# Mutating a nanobody against an ABC transporter ATP-binding domain

The target was the ATP-binding domain of an ABC transporter from Synechococcales, possibly a manganese transporter.

Target sequence: MESINYQNYRIDAENICVDYNGKVALYDANLRLKPGQICGLVGMNGAGKTTFFNALTGFVNISKGKIRINGESLRSAQKDQTIAYVPQNEGIDSQFPISVWDVVMMGRYGSMNIFRCPRESDVQAVKDAIERVDLTDHLSTPIGNLSGGQRKRTFLARAIAQRASILLLDEPFSGVDIRTEKLISELFIQFKNEGKTILLSTHDMIHVREFCDLVLLINKTVVAYGETSEVFTPENITTTFGGISPDFLFGPES

Starting nanobody (VHH): EVQLVESGGGLVQPGGSLRLSCAASGRTDGILAMGWFRQAPGKGRELVASIIASDGRTYYPDSVEGRFTISRDNAKRMVYLQMNSLRAEDTAVYYCAALRVGPNGEYKYYWGQGTQVTVSS

The two are predicted to dock like this:
Amino acid sequence: MESINYQNYRIDAENICVDYNGKVALYDANLRLKPGQICGLVGMNGAGKTTFFNALTGFVNISKGKIRINGESLRSAQKDQTIAYVPQNEGIDSQFPISVWDVVMMGRYGSMNIFRCPRESDVQAVKDAIERVDLTDHLSTPIGNLSGGQRKRTFLARAIAQRASILLLDEPFSGVDIRTEKLISELFIQFKNEGKTILLSTHDMIHVREFCDLVLLINKTVVAYGETSEVFTPENITTTFGGISPDFLFGPES
Amino acid sequence: EVQLVESGGGLVQPGGSLRLSCAASGRTDGILAMGWFRQAPGKGRELVASIIASDGRTYYPDSVEGRFTISRDNAKRMVYLQMNSLRAEDTAVYYCAALRVGPNGEYKYYWGQGTQVTVSS
């Protein structure tokens, strides 16, 4: 595994710029993550968080900069399905009887045509993924009948089934109960021990301090980036949110 | 984009049969499910048949089970609805629908323009 990463970084995004028809969405953005690191992406809505995820997944083209994944091009990483994206829960289909199994199996197809028959290895990967998110009793449950927490865990299972080394997670704790939050927290420990790299967005600052080794504070560009204990300070937060008091973004000891 | 075009609707006597066809074109990779919905005048749109892309599993509500059969031809990118033993209450506009999952895990519905089925003496 480490023999493949000649640059010792799993994600190396250097001076990333993105604009939409002349409107700058992100400029001079930098991020470097190693295997086993968890980084929190923190900023206001419109600060470039979604744009950064879209650049890393190849969903949008960068206008400047370079992205390297395991020392290779982004196109190579897309072909190898190295990056799994878990969006905040949108567009859930309740009109078709699509089960947990069906959604998780999509992790084995990537962006390719899904009309191929599953291989034995695909079936096993889906079974393992569903077990890891504690949904074994719900294999045939229609996705529309799930709680918000169960849906979140289903999407996590799809990313697990992909066997990606990089997880991009959009608000993974939003809208979940305490039991689901604990399960997701335990999964993050497991992912870290497996050497996976995680970039997550969250507005819960307790989670940033608890789980994130690194923090990227963003407002269309990098405000501060580094180890959470050094960077996640009231001063940097105030700068990131345009002078908004840290009291609204943190608990009592922020 | 996914584009869906229905055909095969028409006027038929009670007890008769019709076969609806749905041609899928455009970005059809990532389609997780396809199916047929119908909407009678003054009523909501209801699912009458679906097929899951991964294993071909089908579903029918009680109102049409045993009379309607959904099938697909993956090579031709076609989905069919065979409707037998038609009744007056089957009169509706029938819509082909597809659920596609995108590379970032987002889901989107695509709908055809609909085809009229009228069951009348």
């Amino acid at each position: 595994m480490e023999s493949i990463n000649y640059q010792n970084y799993r994600i190396d995004a250097e001076n990333i710029c993105v604009d939409y028809n002349g409107k700058v969405a992100l400029y001079d953005a930098n991020l470097r993550l190693k295997p086993g690191q968890i980084c929190g992406l923190v900023g206001m809505n419109g600060a470039g968080k979604t744009t950064f995820f879209n650049a890393l997944t190849g969903f949008v083209n960068i206008s400047k900069g370079k992205i390297r994944i395991n020392g290779e091009s982004l196109r190579s990483a897309q072909k190898d399905q190295t990056i799994a994206y878990v969006p905040q829960n949108e567009g859930i289909d309740s009109q078709f009887p699509i089960s947990v199994w069906d959604v998780v199996m999509m992790g084995r197809y990537g962006s390719m045509n899904i009309f191929r028959c599953p291989r034995e290895s695909d079936v096993q990967a889906v079974k393992d993924a569903i077990e890891r998110v504690d949904l074994t009793d719900h294999l045939s449950t229609p996705i529309g009948n799930l709680s918000g927490g169960q849906r979140k865990r289903t999407f996590l299972a799809r990313a697990i089934a992909q066997r990606a080394s990089i997880l991009l997670l959009d608000e993974p704790f939003s809208g979940v109960d305490i039991r689901t939050e604990k399960l997701i927290s335990e999964l993050f420990i497991q992912f870290k021990n497996e050497g996976k790299t995680i970039l997550l967005s969250t507005h819960d600052m307790i989670h940033v301090r608890e789980f994130c080794d690194l923090v990227l504070l963003i407002n269309k560009t990098v405000v501060a980036y580094g180890e959470t204990s050094e960077v996640f300070t009231p001063e940097n937060i105030t700068t990131t949110f345009g002078g908004i008091s840290p009291d609204f973004l943190f608990g009592p000891e922020s | 984009e996914v584009q869906l075009v229905e055909s095969g609707g028409g006027l038929v006597q009670p007890g008769g049969s019709l076969r609806l066809s749905c041609a899928a074109s455009g970005r059809t990779d990532g389609i997780l499910a396809m199916g047929w919905f119908r909407q009678a005048p003054g009523k909501g749109r209801e699912l009458v048949a679906s097929i899951i892309a991964s294993d071909g599993r089908t579903y029918y509500p009680d109102s049409v089970e045993g009379r309607f059969t959904i099938s697909r031809d993956n090579a031709k990118r076609m989905v069919y609805l065979q409707m037998n033993s038609l009744r007056a209450e089957d009169t509706a506009v029938y819509y082909c629908a597809a659920l596609r999952v995108g590379p970032n895990g987002e889901y989107k519905y695509y709908w055809g323009q609909g085809t009229q089925v009228t069951v009348s003496s």

The site centred on a target loop containing Q95, F96 and P97 and an adjoining helix bearing D102 and M106. Binder A33, F37, L47, S50, L99 and Y109 surrounded target F96, while CDR3 reached toward target Y85. Numbering is sequential along each chain and follows no antibody scheme.

All structures and changes in binding were computed, not measured. Each design was made from and compared with the working design, the best up to that point.

## 1. L99P

L99P in CDR3 gave a poorer predicted binder and was dropped. Both leucine and proline lay against target F96, so the contacts alone did not explain the loss. Proline may have covered the ring less fully or strained the CDR3 backbone.

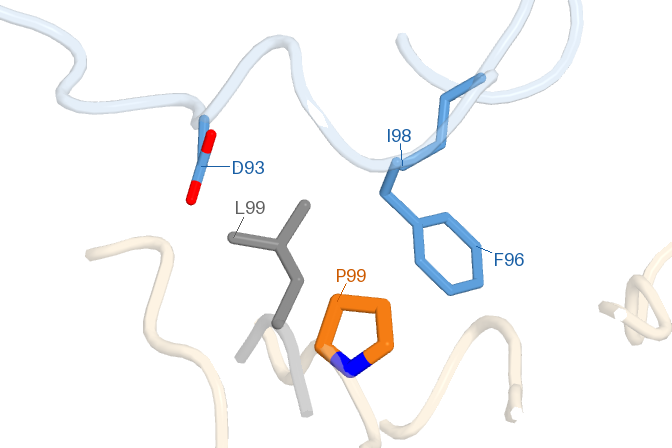
Binder L99P is shown near target D93, F96 and I98, with the old side chain gray, the new one orange and target residues blue. Only one of the repeated predictions is pictured each time, with dashes for its possible hydrogen bonds; the discussion ignores those that don't recur across predictions.

## 2. R57K+Y109F

With R57K+Y109F, the nanobody was a poorer predicted binder. Binder R57 in CDR2 had formed a salt bridge with target D102, whereas lysine, despite its equal charge, found no stable partner. In CDR3, F109 retained the tyrosine's contacts with target D93, Q95 and F96. The lost bridge was a plausible cause, though the mutations were not separated.

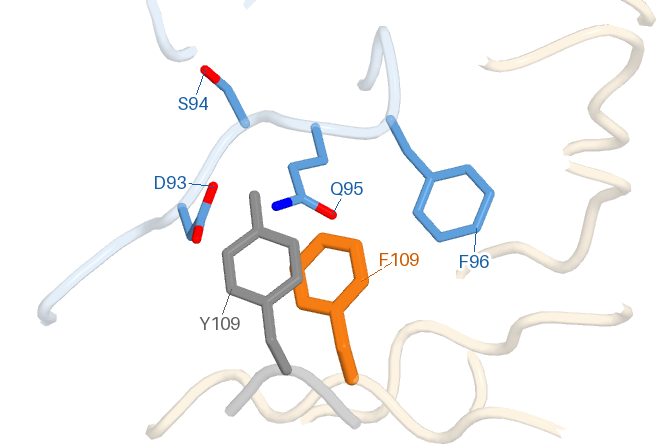
Binder Y109F is shown beside target D93, S94, Q95 and F96.

## 3. A33V+S50L+Y107W

A33V+S50L+Y107W produced a much poorer predicted binder. Binder A33 in CDR1 and S50 in CDR2 had flanked target F96, and Y107 in CDR3 had met target G91, I92 and F155. The variant could not be placed reliably on the target. All three side chains grew, which suggested crowding without showing where.

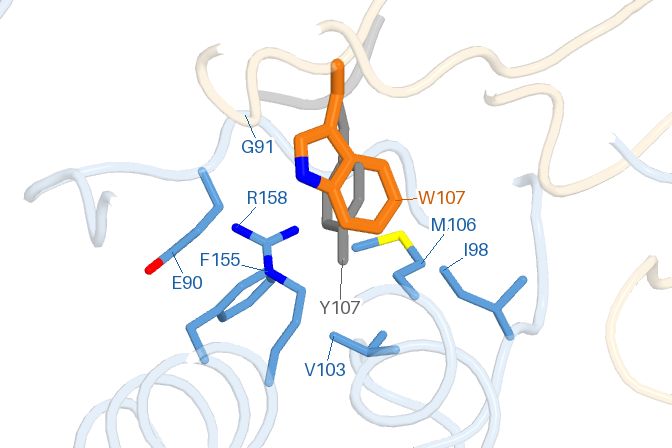
Binder Y107W is shown among target residues including G91, M106, F155 and R158.

## 4. G30Q+G35W+P103S

The G30Q+G35W+P103S design was a far poorer predicted binder. In CDR1, G30 had grazed target M106 and M112, and G35 had grazed target F96, while P103 in CDR3 had no consistent contact. No dependable complex emerged for the variant. Tryptophan may have been too large for the space beside target F96.

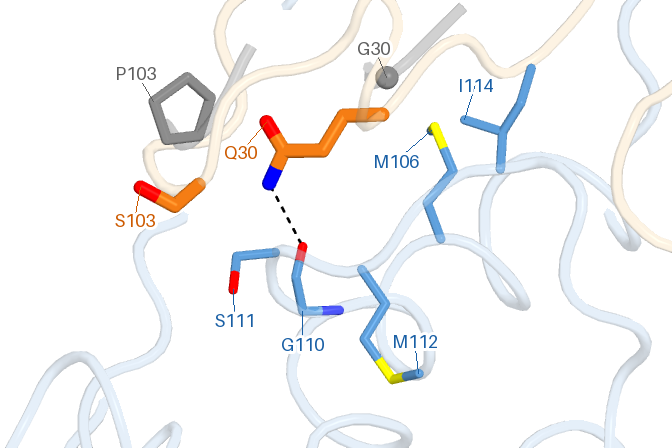
Binder G30Q and P103S are shown with target M106, G110, S111, M112 and I114.

## 5. G105L

G105L in CDR3 made neither a better nor a poorer predicted binder and was not kept. The glycine had only brushed target P87 and R158. Leucine rested against that arginine, but binder Y109 lost contact with target D93. The position evidently had room for a side chain, though filling it brought no net gain.

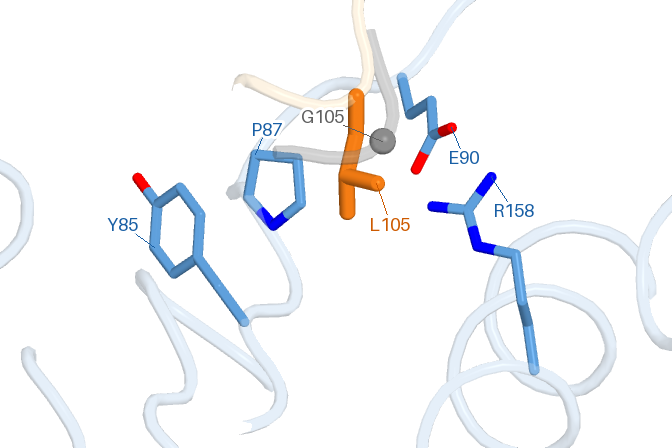
Binder G105L is shown near target Y85, P87, E90 and R158.

## 6. S50G+A98S

S50G+A98S left predicted binding about the same, and the working design stood. Glycine at binder position 50 kept only marginal contact with target F96, and serine at CDR3 position 98 lost the alanine's faint contact with that ring. Binder L47 gained target Q95, while binder Y109 lost target D93. The S50 side chain therefore appeared dispensable.

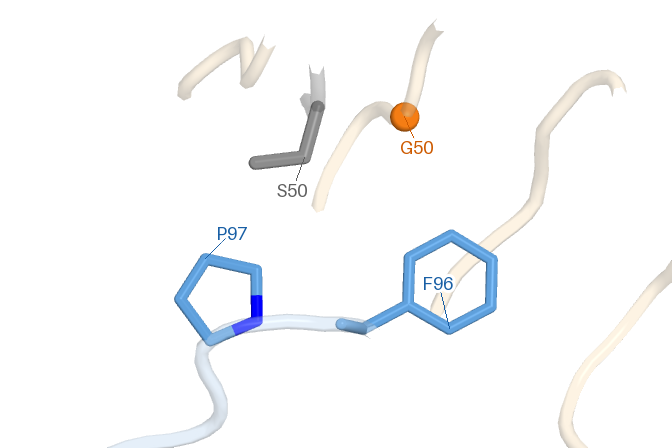
Binder S50G is shown beside target F96 and P97.

## 7. G35N

G35N yielded a much poorer predicted binder. This CDR1 glycine had sat at the edge of target F96, and with asparagine the binding arrangement became uncertain. Together with design 4, this suggested little room for a side chain here, either at the interface or within the nanobody fold.

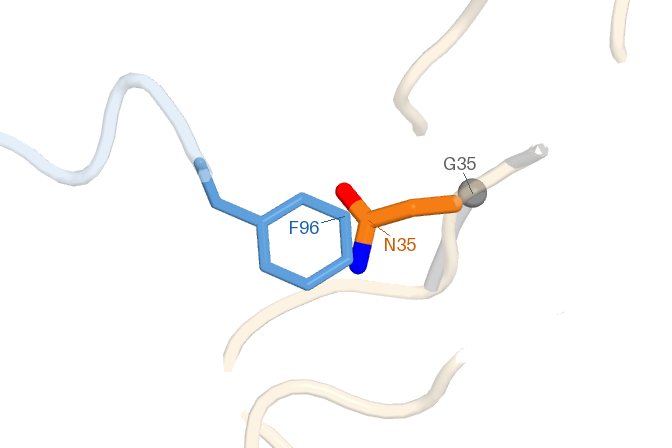
Binder G35N, laid onto the earlier design's pose, is shown beside target F96.

## 8. A33S+Y109F

A33S+Y109F resulted in a far poorer predicted binder. Binder S33 still touched target F96, while F109 kept that contact but lost target D93 and Q95. A hydroxyl placed against a hydrophobic ring and another removed near polar residues could each have been costly, but their shares remained unresolved.

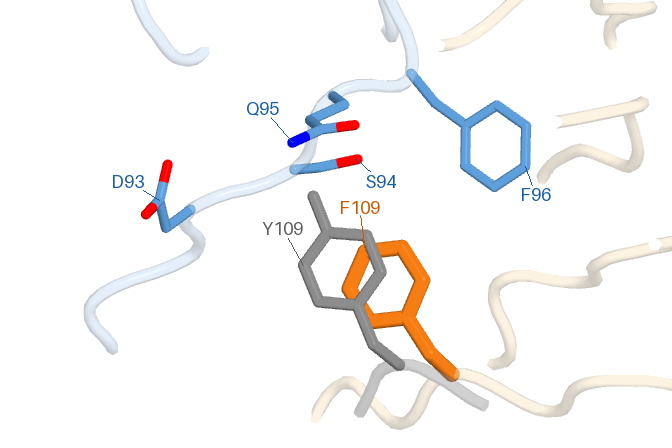
Binder Y109F is shown with target D93, S94, Q95 and F96.

## 9. L99Q

The L99Q design was a poorer predicted binder. Glutamine stayed against target F96 and added a hydrogen bond to target S94, while binder Y109 exchanged target D93 for S94. The new bond apparently did not repay the loss of hydrophobic surface. As with proline, the result suggested that leucine suited the ring better.

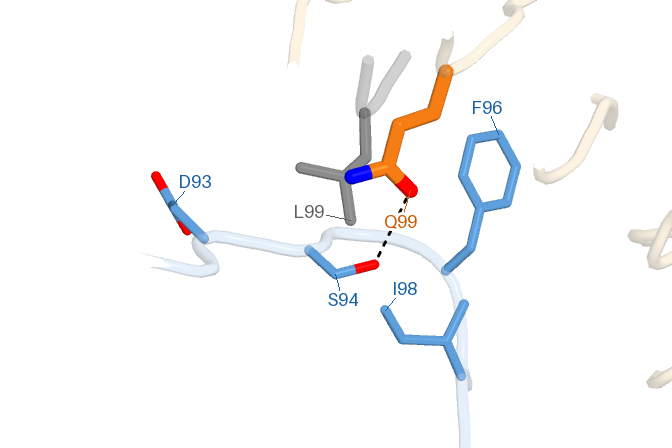
Binder L99Q is shown near target D93, S94, F96 and I98.

## 10. G30T+I31S

G30T+I31S in CDR1 made the nanobody a poorer predicted binder. Threonine kept the glycine's light contact with target M106 but not M112, and S31 sat more firmly against target I114 than isoleucine had. These small shifts explained little, although lost glycine flexibility or isoleucine bulk may have altered the loop.

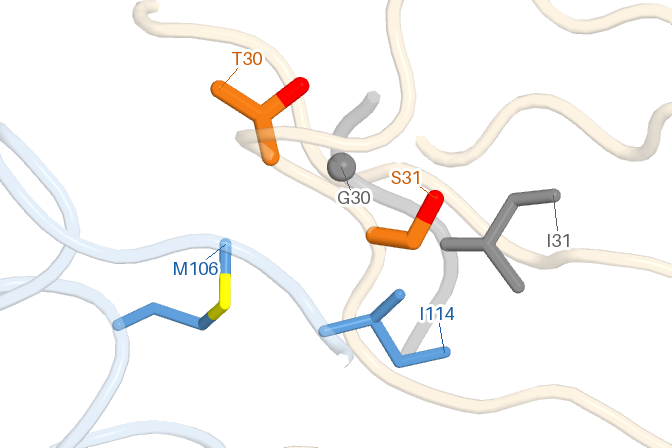
Binder G30T and I31S are shown with target M106 and I114.

## 11. Y59L

Y59L in CDR2 gave a comparable predicted binder and was not retained. Leucine lay against target P97 as tyrosine had, suggesting that a nonpolar surface sufficed there without an aromatic ring.

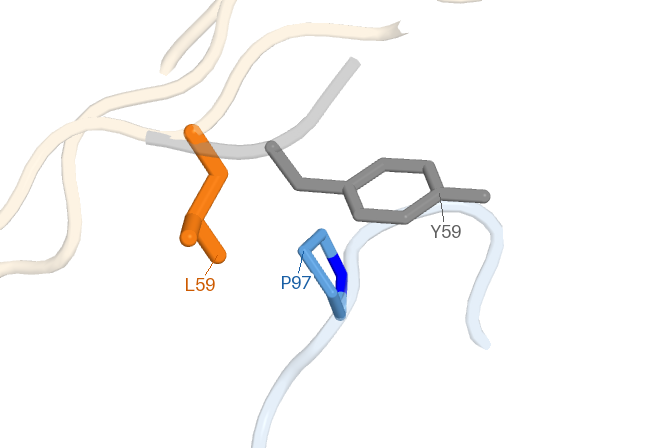
Binder Y59L is shown beside target P97.

## 12. D55F+N104Y

D55F+N104Y produced a better predicted binder and became the working design. In CDR2, D55 had placed a negative charge near target D102; phenylalanine removed that charge and reached target V123. In CDR3, N104 had contacted only target Y85, whereas tyrosine spread across target T57, F59, I83 and Y85. Binder L32 also gained target M112, and binder P103 gained target Q78. Relief of repulsion, fuller coverage of a largely hydrophobic patch, or both could account for the gain.

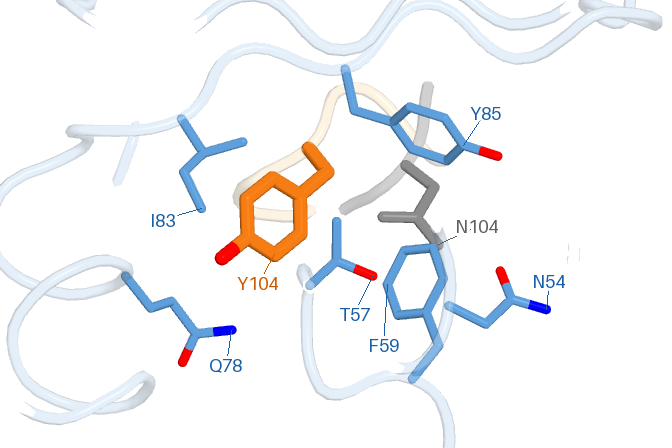
Binder N104Y is shown among target N54, T57, F59, Q78, I83 and Y85.

## 13. G30R+S50I+Y104F

With G30R+S50I+Y104F, the design was a much poorer predicted binder. In the working design, binder G30 had shared a backbone hydrogen bond with target M112, S50 had adjoined target F96, and Y104 had covered the patch around target Y85. The variant gave no trustworthy complex. As in design 3, a bulky residue at binder position 50 may have crowded target F96, but neither design isolated that change.

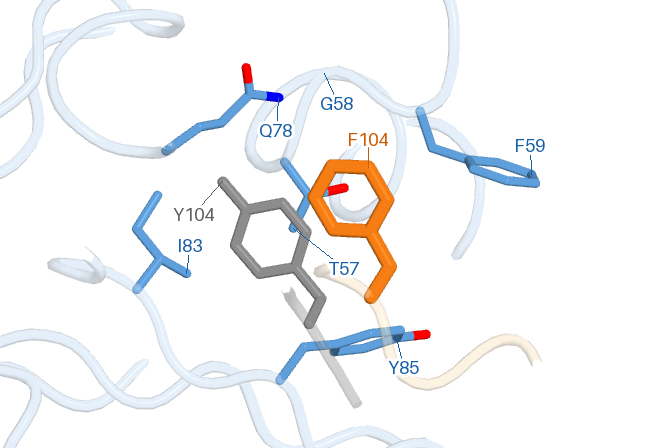
Binder Y104F is shown with target T57, G58, F59, Q78, I83 and Y85.

## 14. I52W+G102L+G105F

I52W+G102L+G105F gave a better predicted binder, and all three mutations were carried forward. In CDR2, I52 had scarcely reached target I98 and D102, while tryptophan pressed against both and against target F96. In CDR3, G105 had skimmed target E90 and R158, whereas phenylalanine engaged target G107, Y109, R158 and A159. Binder L102 lightly touched target Y109, where glycine had lacked a partner. Binder M34 also gained target F115, and binder V101 gained target Y109. The larger residues probably filled vacant space, though none could be credited alone.

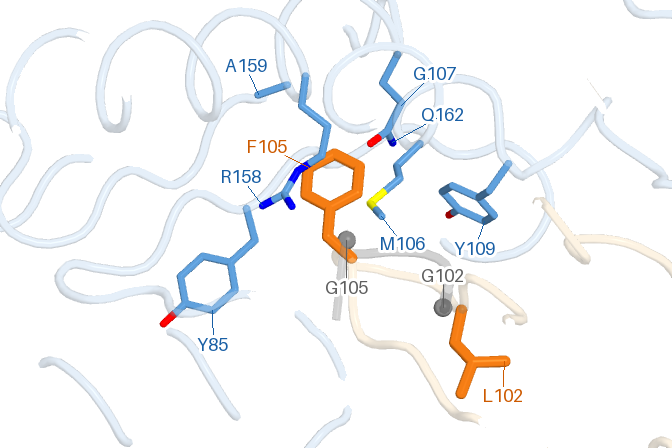
Binder G105F and G102L are shown with target residues including G107, Y109, R158 and A159.

## 15. L32I+F55I

After L32I+F55I, predicted binding was essentially unchanged, and neither mutation was kept. Binder I32 preserved the CDR1 contacts with target M106 and M112. Binder I55 lost the phenylalanine's contacts with target P118 and V123, but binder S54 gained target M105, and R57 formed a hydrogen bond to the backbone of target P97. Those gains may have compensated, or removing the aspartate may have mattered more than adding a ring at position 55.

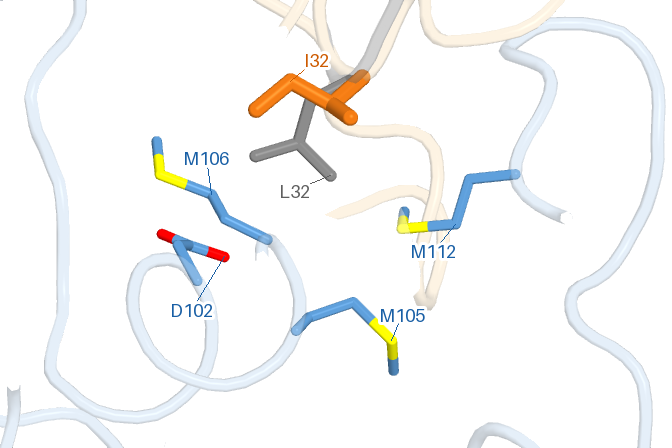
Binder L32I is shown near target D102, M105, M106 and M112.

## 16. Y109H

Y109H in CDR3 made a better predicted binder, which became the working design. Histidine retained the contacts with target Q95 and F96, including a hydrogen bond to the Q95 backbone, and touched target S94 in place of D93. Binder A97 gained target F96, while binder F105 lost target Y109. A smaller ring that could still form a hydrogen bond may have let the target loop settle closer.

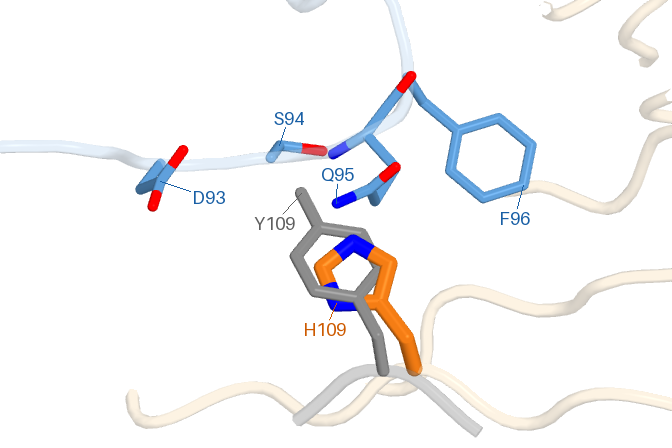
Binder Y109H is shown beside target D93, S94, Q95 and F96.

## 17. F105L

The F105L design was a similar predicted binder, so phenylalanine stayed. It had contacted target M106, G107, R158, A159 and Q162, whereas leucine met target Y109 and R158. As in design 5, the extent of contact at this CDR3 position seemed to matter little.

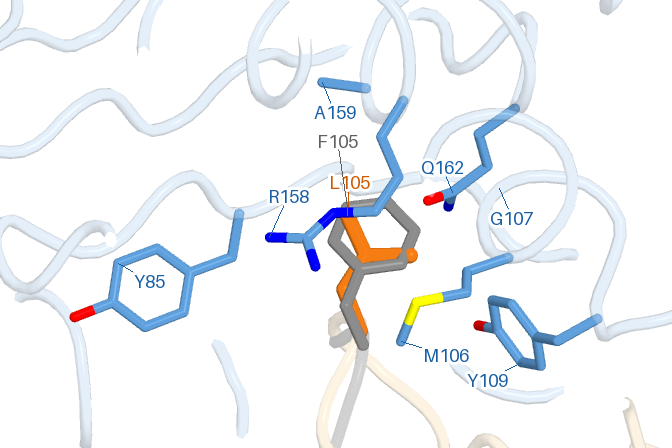
Binder F105L is shown with target residues including M106, Y109, R158 and Q162.

## What the predictions favored

The best design was design 16, carrying I52W+D55F+G102L+N104Y+G105F+Y109H. It was a far better predicted binder than the starting nanobody, with a confidently modelled interface.

Final sequence: EVQLVESGGGLVQPGGSLRLSCAASGRTDGILAMGWFRQAPGKGRELVASIWASFGRTYYPDSVEGRFTISRDNAKRMVYLQMNSLRAEDTAVYYCAALRVLPYFEYKHYWGQGTQVTVSS

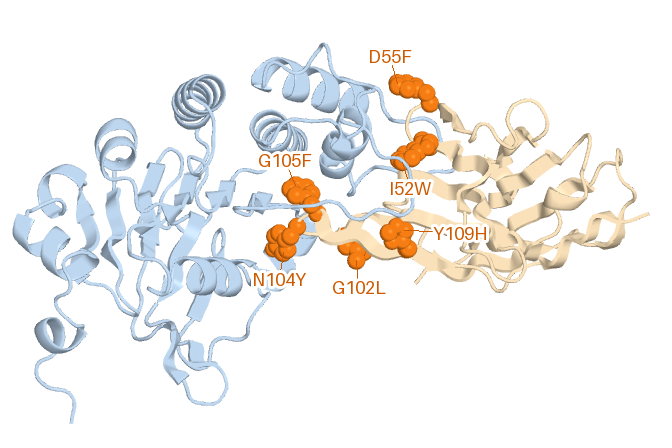
The whole final complex is shown with the target pale blue, the binder pale orange and side chains that differ from the start as orange spheres.

The predictions favored a snug, largely hydrophobic pocket for target F96, lined by binder F37, L47, W52 and L99, with small residues at 33, 35 and 50 and histidine at 109 bonding to the target Q95 backbone. Single mutations supported binder G35, L99 and H109 most directly.

Combined mutations pointed to arginine at binder position 57 and an uncharged residue at 55 near target D102, and to tyrosine at 104 over target F59, I83 and Y85. Binder CDR1 and nearby framework residues held target M112 to F115, while binder positions 59 and 105 accepted either an aromatic residue or leucine.

The predictions disfavored proline or glutamine at binder position 99 and added bulk at 35. Less certainly, they argued against replacing G30 or A33, enlarging S50, or placing phenylalanine at 109. Larger side chains appeared most useful around the edges of the F96 pocket and beyond it, with its small inner residues left intact.